# Mutating a minibinder against a PqqD family protein

The target is a PqqD family protein from a Myxococcales bacterium.

Target sequence: MPQPERFALHSHARFRVIDGEGVFVLQESGEVLVVNRVAAAVVAGVREGASRAELVSRLVTRFDVEHARASQDVDALLQDLVAAGALVPTPDTSGSDR

Starting binder: SELEEAYELAAELGAESADEAIEIARELFDYVEELEEEGAPPEETEILLRVAKILLEAYFGEDGRLRYIYWYLKQ

Folding the sequences together gives this model.
Amino acid sequence: MPQPERFALHSHARFRVIDGEGVFVLQESGEVLVVNRVAAAVVAGVREGASRAELVSRLVTRFDVEHARASQDVDALLQDLVAAGALVPTPDTSGSDR
Amino acid sequence: SELEEAYELAAELGAESADEAIEIARELFDYVEELEEEGAPPEETEILLRVAKILLEAYFGEDGRLRYIYWYLKQ
């Protein structure tokens, strides 16, 4: 089963970085989430169009952590944000030419 | 300081419940978007966003709608 590789901000979510933390306002559910500085940087990368693999690579380089750990942490963060209604996976076009 | 100004403004608004804090924060986010569309500098909008966050933080932990998701890299 393929894992999602690309994500976007949920259409009902609003996101701002405030004093280095990320704040989501989830207008449909009426929930508010705050994420720390590193997580906010990951979300900013998602909004710029970075894939999961690109986000992992950036963390490995910046923090000199093992790739398997960075991958696990990024996957956990993205899954938590999808479950909270902050992000949505976007479909890959598997038949698309490169 | 600029942070002290944000606390003073939040106290003047004085949200009395989590529901009120969420509504004010949503209105502030919407107002910031309008100001940005009109060309407002970041200095004018950043203070409003800080006020919104302060109001929300006063009610974190009171119900499941206002919460932190903290994430740290592991070695």
């Amino acid at each position: 089963m393929p894992q999602p590789e690309r994500f976007a901000l949920h259409s009902h979510a609003r996101f701002r970085v405030i004093d280095g933390e990320g704040v989501f306002v989830l207008q449909e559910s009426g929930e508010v989430l705050v994420v720390n500085r590193v997580a906010a940087a990951v979300v900013a990368g998602v909004r710029e169009g970075a894939s999961r693999a690109e986000l992992v690579s950036r963390l490995v380089t910046r923090f000199d952590v093992e790739h398997a750990r960075a991958s696990q942490d990024v996957d956990a963060l993205l899954q938590d944000l999808v479950a909270a209604g902050a992000l949505v996976p976007t479909p890959d076009t598997s038949g698309s030419d490169r | 300081s600029e942070l002290e100004e944000a606390y003073e403004l939040a106290a003047e608004l004085g949200a009395e419940s989590a529901d009120e804090a969420i509504e004010i924060a949503r209105e502030l986010f919407d107002y910031v978007e309008e100001l940005e569309e009109e060309g407002a500098p970041p200095e004018e909008t950043e203070i409003l966003l800080r006020v919104a966050k302060i109001l929300l933080e006063a009610y974190f932990g009171e119900d499941g709608r206002l919460r932190y998701i903290y994430w740290y890299l592991k070695q």

All structures and outcomes here come from computation, not from experiment.

## 1. L66Y

For the binder carrying L66Y, predicted association with the target is on par with the starting design, our first baseline. On the binder's strand, leucine touches target V32. Tyrosine also reaches V34, to no apparent benefit, so leucine stays.

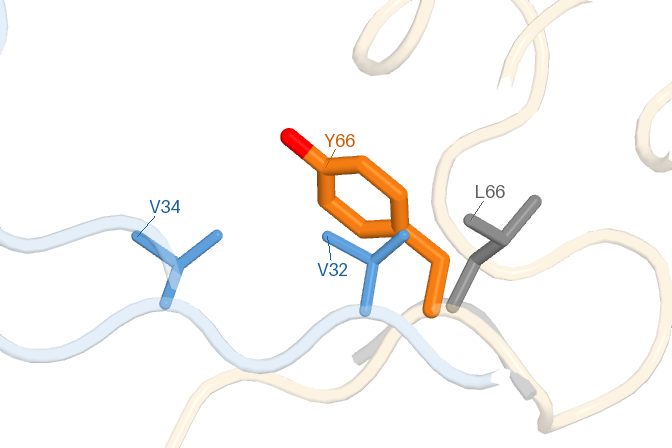
L66Y beside target V32 and V34, with the old side chain in gray, the new one in orange and target residues in blue. Here and below, any dashes link polar atoms that lie close in one sampled model; the text follows the consensus of the predictions, so the two can differ.

## 2. L49F

Engineered into the baseline, L49F greatly loosens predicted binding. L49, on the binder's third helix, rests against target R16 and I18. The mutant has no reliable pose to inspect, but a rigid ring may be too bulky here. Leucine stays.

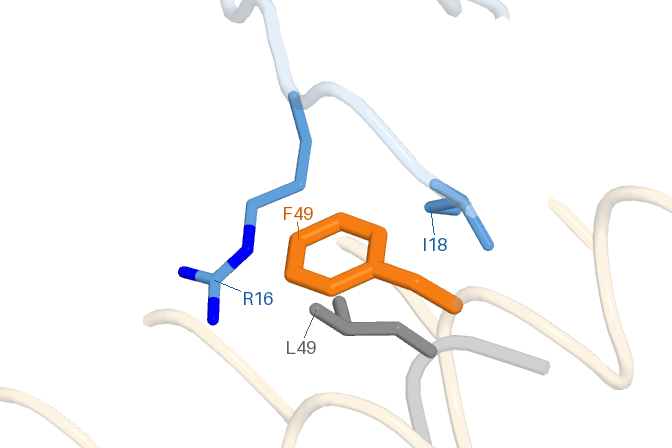
L49F with target R16 and I18.

## 3. L73G

When L73G is introduced, predicted binding is essentially unchanged. This loop leucine lies against target D73, whereas glycine only grazes target N36. Contacts shift elsewhere too, but the side chain seems dispensable. The baseline stands.

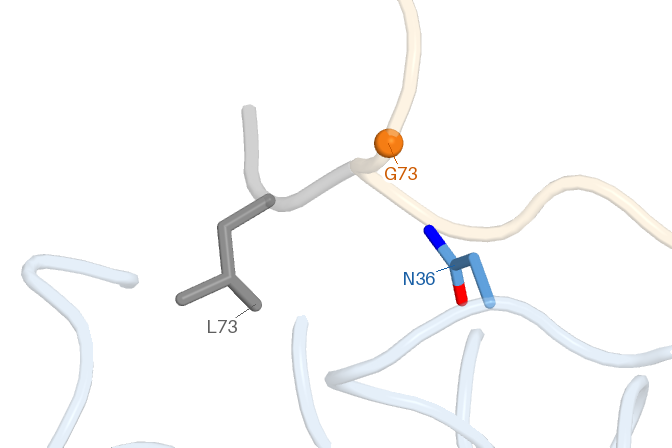
L73G near target N36, with the old binder overlaid on the new pose.

## 4. F29V

The F29V variant is predicted to be a far weaker binder than the baseline and is dropped. From the second helix, F29 covers target R14, R16, I18, V23 and V25. Valine yields no trustworthy pose, probably because it is too small to span these hydrophobic side chains and arginine stems.

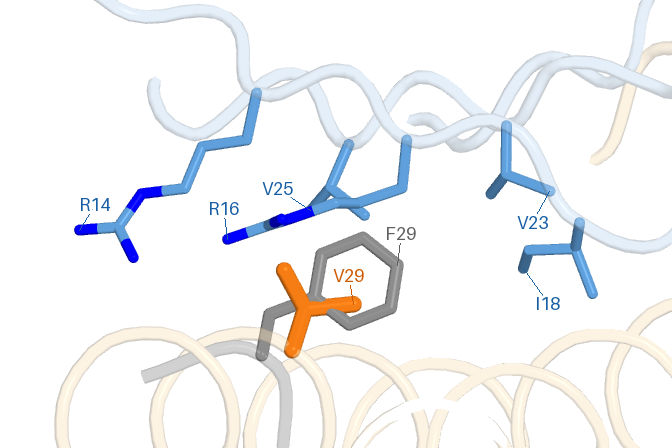
F29V with target R14, R16, I18, V23 and V25.

## 5. V32H

With V32H in the binder's second helix, predicted association is disfavored relative to the baseline. Valine only brushes target R16, while histidine hydrogen-bonds to it. However, binder R50 loses its salt bridge to target D19, which may offset the gain. Valine stays.

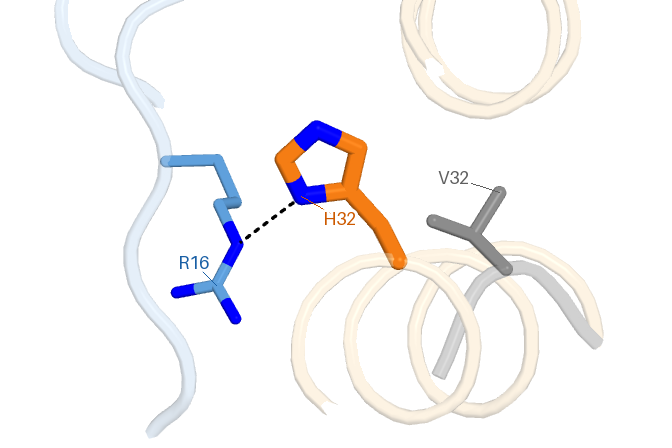
V32H beside target R16.

## 6. R26Y

The R26Y mutation tightens predicted binding. Arginine, on the second helix, scarcely reaches target Q27. Tyrosine hydrogen-bonds to Q27 and lies against target R14 and V25, and binder E33 gains a salt bridge to R14. A neutral ring plausibly suits this spot better than a positive charge near R14. This candidate becomes the baseline.

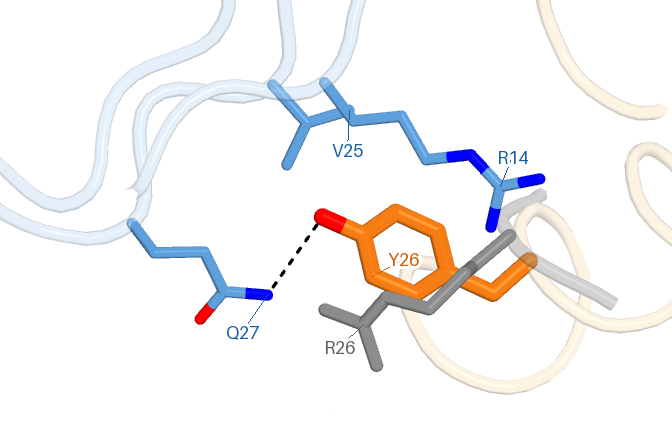
R26Y with target R14, V25 and Q27, with the old binder overlaid on the new pose.

## 7. L73M

Introducing L73M leaves predicted binding about where it was. In this baseline, the loop leucine touches target L59, F63 and D73. Methionine trades L59 for V65 and A70. As with glycine, the position looks tolerant, and leucine stays.

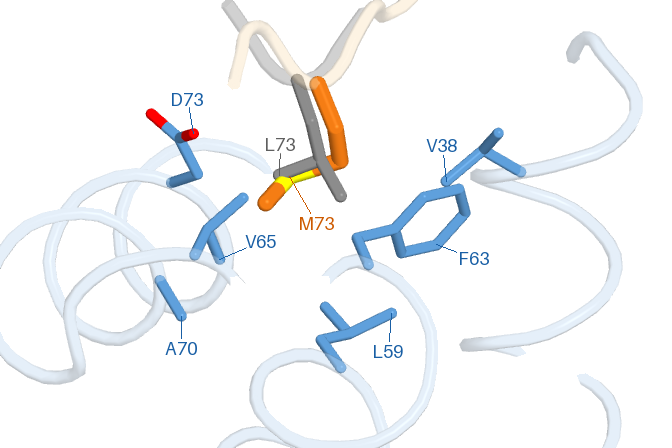
L73M among target L59, F63, V65, A70 and D73.

## 8. W71F

Built from the baseline, the W71F variant is the stronger predicted binder and is carried forward. In the loop after the binder's strand, both rings nestle among target V38, A39, L59, D73, V74 and L77, and the backbone hydrogen bond to target N36 survives.

Phenylalanine gives up tryptophan's hydrogen bond to the target D73 backbone, while binder K74 gains contact with target R69. The smaller side chain may fit the pocket more comfortably.

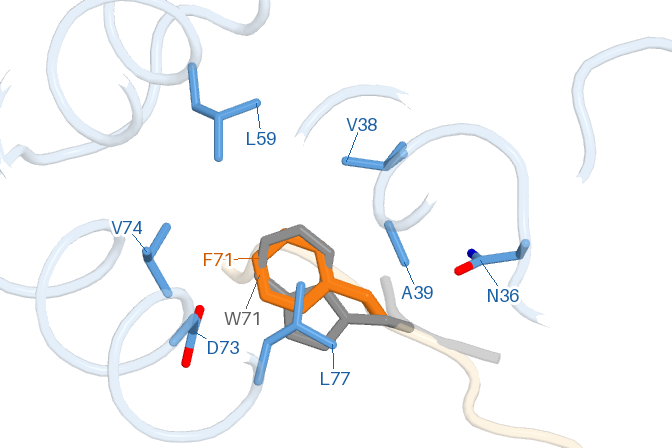
W71F among target N36, V38, A39, L59, D73, V74 and L77.

## 9. L66Y

For the current baseline carrying L66Y, predicted association is disfavored, so leucine stays. Tyrosine again adds target V34 to the V32 contact, but this time the salt bridge from binder E33 to target R14 disappears amid other shifts. The same local change was neutral earlier, so its cost seems to depend on the surrounding design.

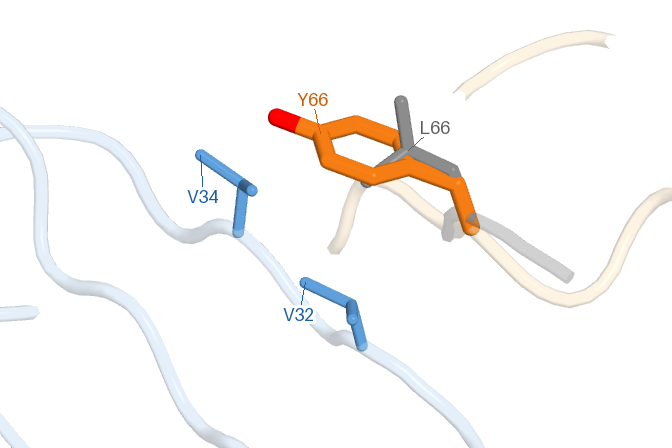
L66Y with target V32 and V34.

## 10. R67K

Engineered into the baseline, R67K loosens predicted binding and is set aside. Both strand residues form a salt bridge with target E31 and backbone hydrogen bonds with target V32 and V34. Binder K74 loses touch with target R69, but the contacts offer no clear explanation.

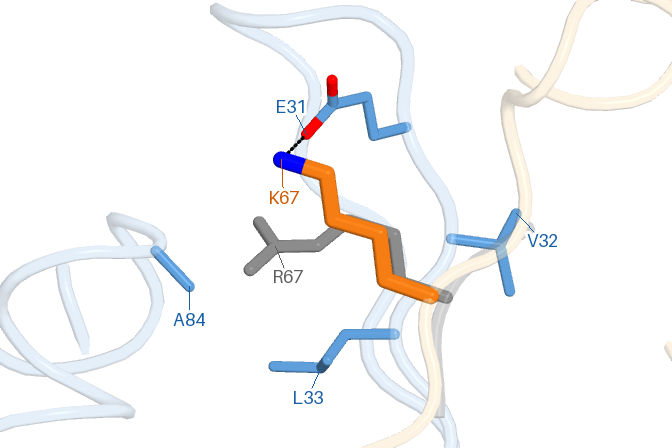
R67K with target E31, V32, L33 and A84.

## 11. F29W

When F29W is introduced, predicted binding improves. In the baseline, phenylalanine touches target R14, R16 and I18. Tryptophan leaves I18 but reaches F15, V23 and V25. Although neighboring binder residues lose some contacts, the broader ring appears to cover this face better. This is the new baseline.

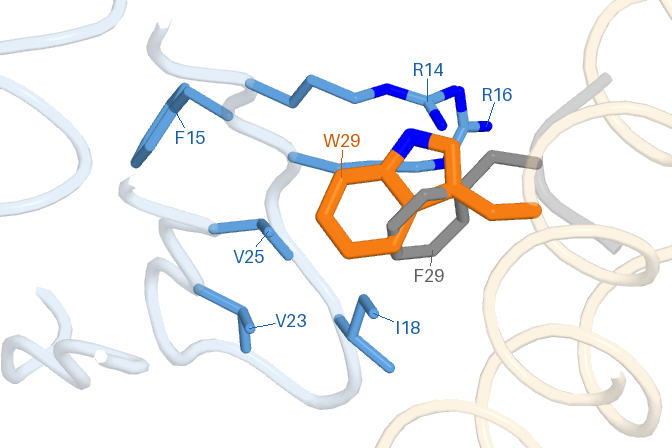
F29W with target R14, F15, R16, I18, V23 and V25.

## 12. K53L

The K53L variant is a much weaker predicted binder than the baseline. From the third helix, lysine lays its carbon chain along target I18 and V23 and forms a salt bridge with target E21. Leucine keeps the hydrophobic contacts but cannot pair with E21, the likely source of the loss. Lysine stays.

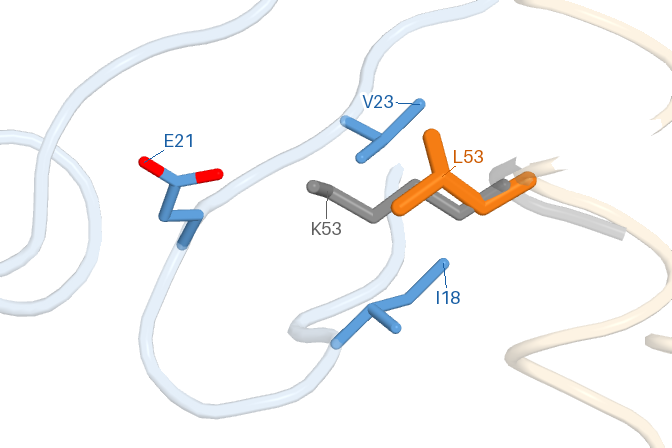
K53L with target I18, E21 and V23.

## 13. R67V

For the binder carrying R67V, predicted association is less favorable than for the baseline. Valine keeps the strand's backbone hydrogen bonds and touches target L33, but loses target E31. Since lysine kept that salt bridge and also fell short, arginine's reach or shape may matter along with its charge. Arginine stays.

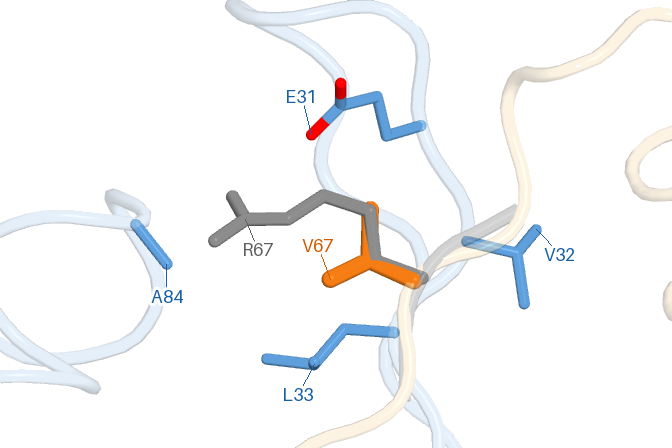
R67V with target E31, V32, L33 and A84.

## 14. W29Y

The W29Y mutation loosens predicted binding, so tryptophan stays. Tyrosine touches target R14, R16 and I18, as phenylalanine did, and gives up F15, V23 and V25. Binder I22 and Y26 recover some contacts, but apparently these do not make up for the smaller ring.

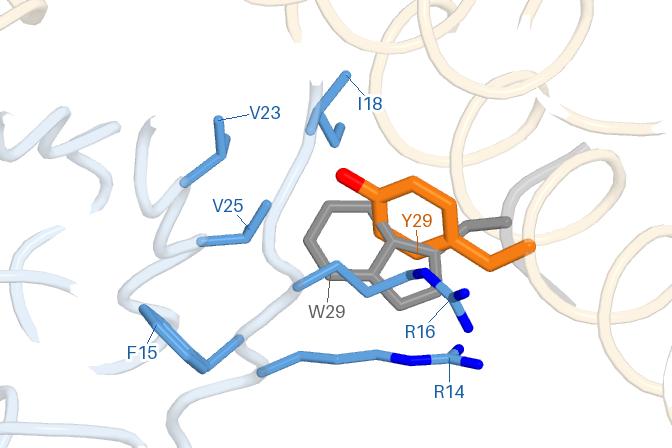
W29Y with target R14, F15, R16, I18, V23 and V25.

## 15. Y68W

With Y68W introduced, predicted binding is essentially unchanged. On the binder's strand, either ring rests against target V34, and the larger one finds no new partner. The baseline keeps tyrosine.

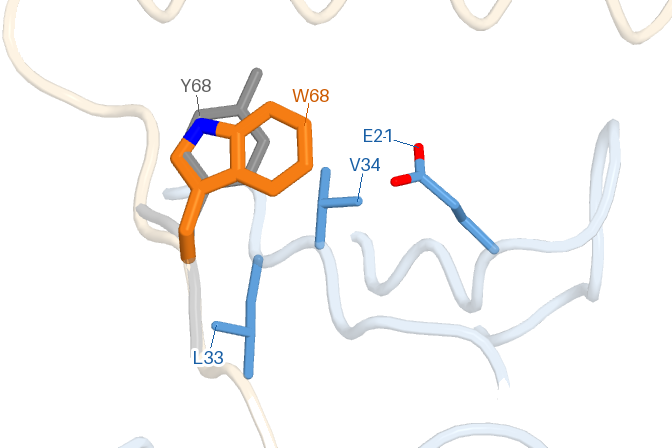
Y68W with target E21, L33 and V34.

## 16. F71L

The F71L variant is predicted to be neither stronger nor weaker than the baseline. Leucine retains target V38, A39, D73 and the backbone bond to N36, but no longer reaches L59, V74 or L77. New contacts from binder Y70 and L73 may compensate. Phenylalanine stays, though a ring seems optional.

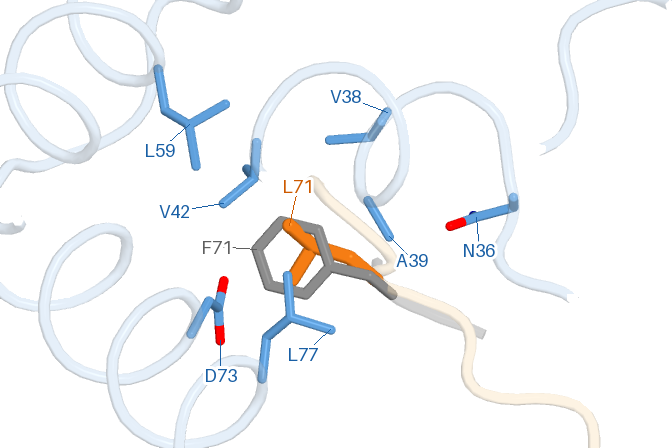
F71L with target N36, V38, A39, L59, D73 and L77.

## What this target wants

The best design combines R26Y, W71F and F29W. It has a confidently modelled interface and is predicted to bind far better than the start.

Final binder: SELEEAYELAAELGAESADEAIEIAYELWDYVEELEEEGAPPEETEILLRVAKILLEAYFGEDGRLRYIYFYLKQ

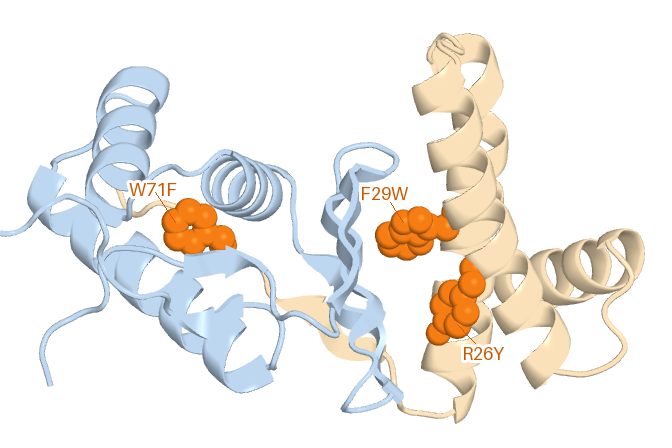
The final complex, with the target in pale blue, the binder in pale orange and the mutated side chains as orange spheres.

On the binder's helices, the predictions favor a broad aromatic at 29, with tryptophan the best tried, over the target surface formed by R14, F15, R16, V23 and V25. They also favor tyrosine at 26, leucine at 49 and lysine at 53, which serves both target I18 and the acidic E21. Around these, binder D30, E33 and E36 pair with target R14 or R16, and binder R50 with target D19.

The binder's strand pairs through its backbone with target V32 and V34, and does best with arginine at 67, facing target E31. Just beyond it, the target's helical pocket prefers a medium-sized hydrophobic residue at 71: phenylalanine outperforms tryptophan, and leucine does about as well as phenylalanine. Binder positions 68 and 73 tolerate the changes tried.

Above all, the predictions argue against a small side chain at 29, phenylalanine at 49 and removing the charge at 53. Histidine at binder position 32 and tyrosine at 66 both add a contact without improving predicted binding, so an extra contact alone is a poor reason to keep a mutation.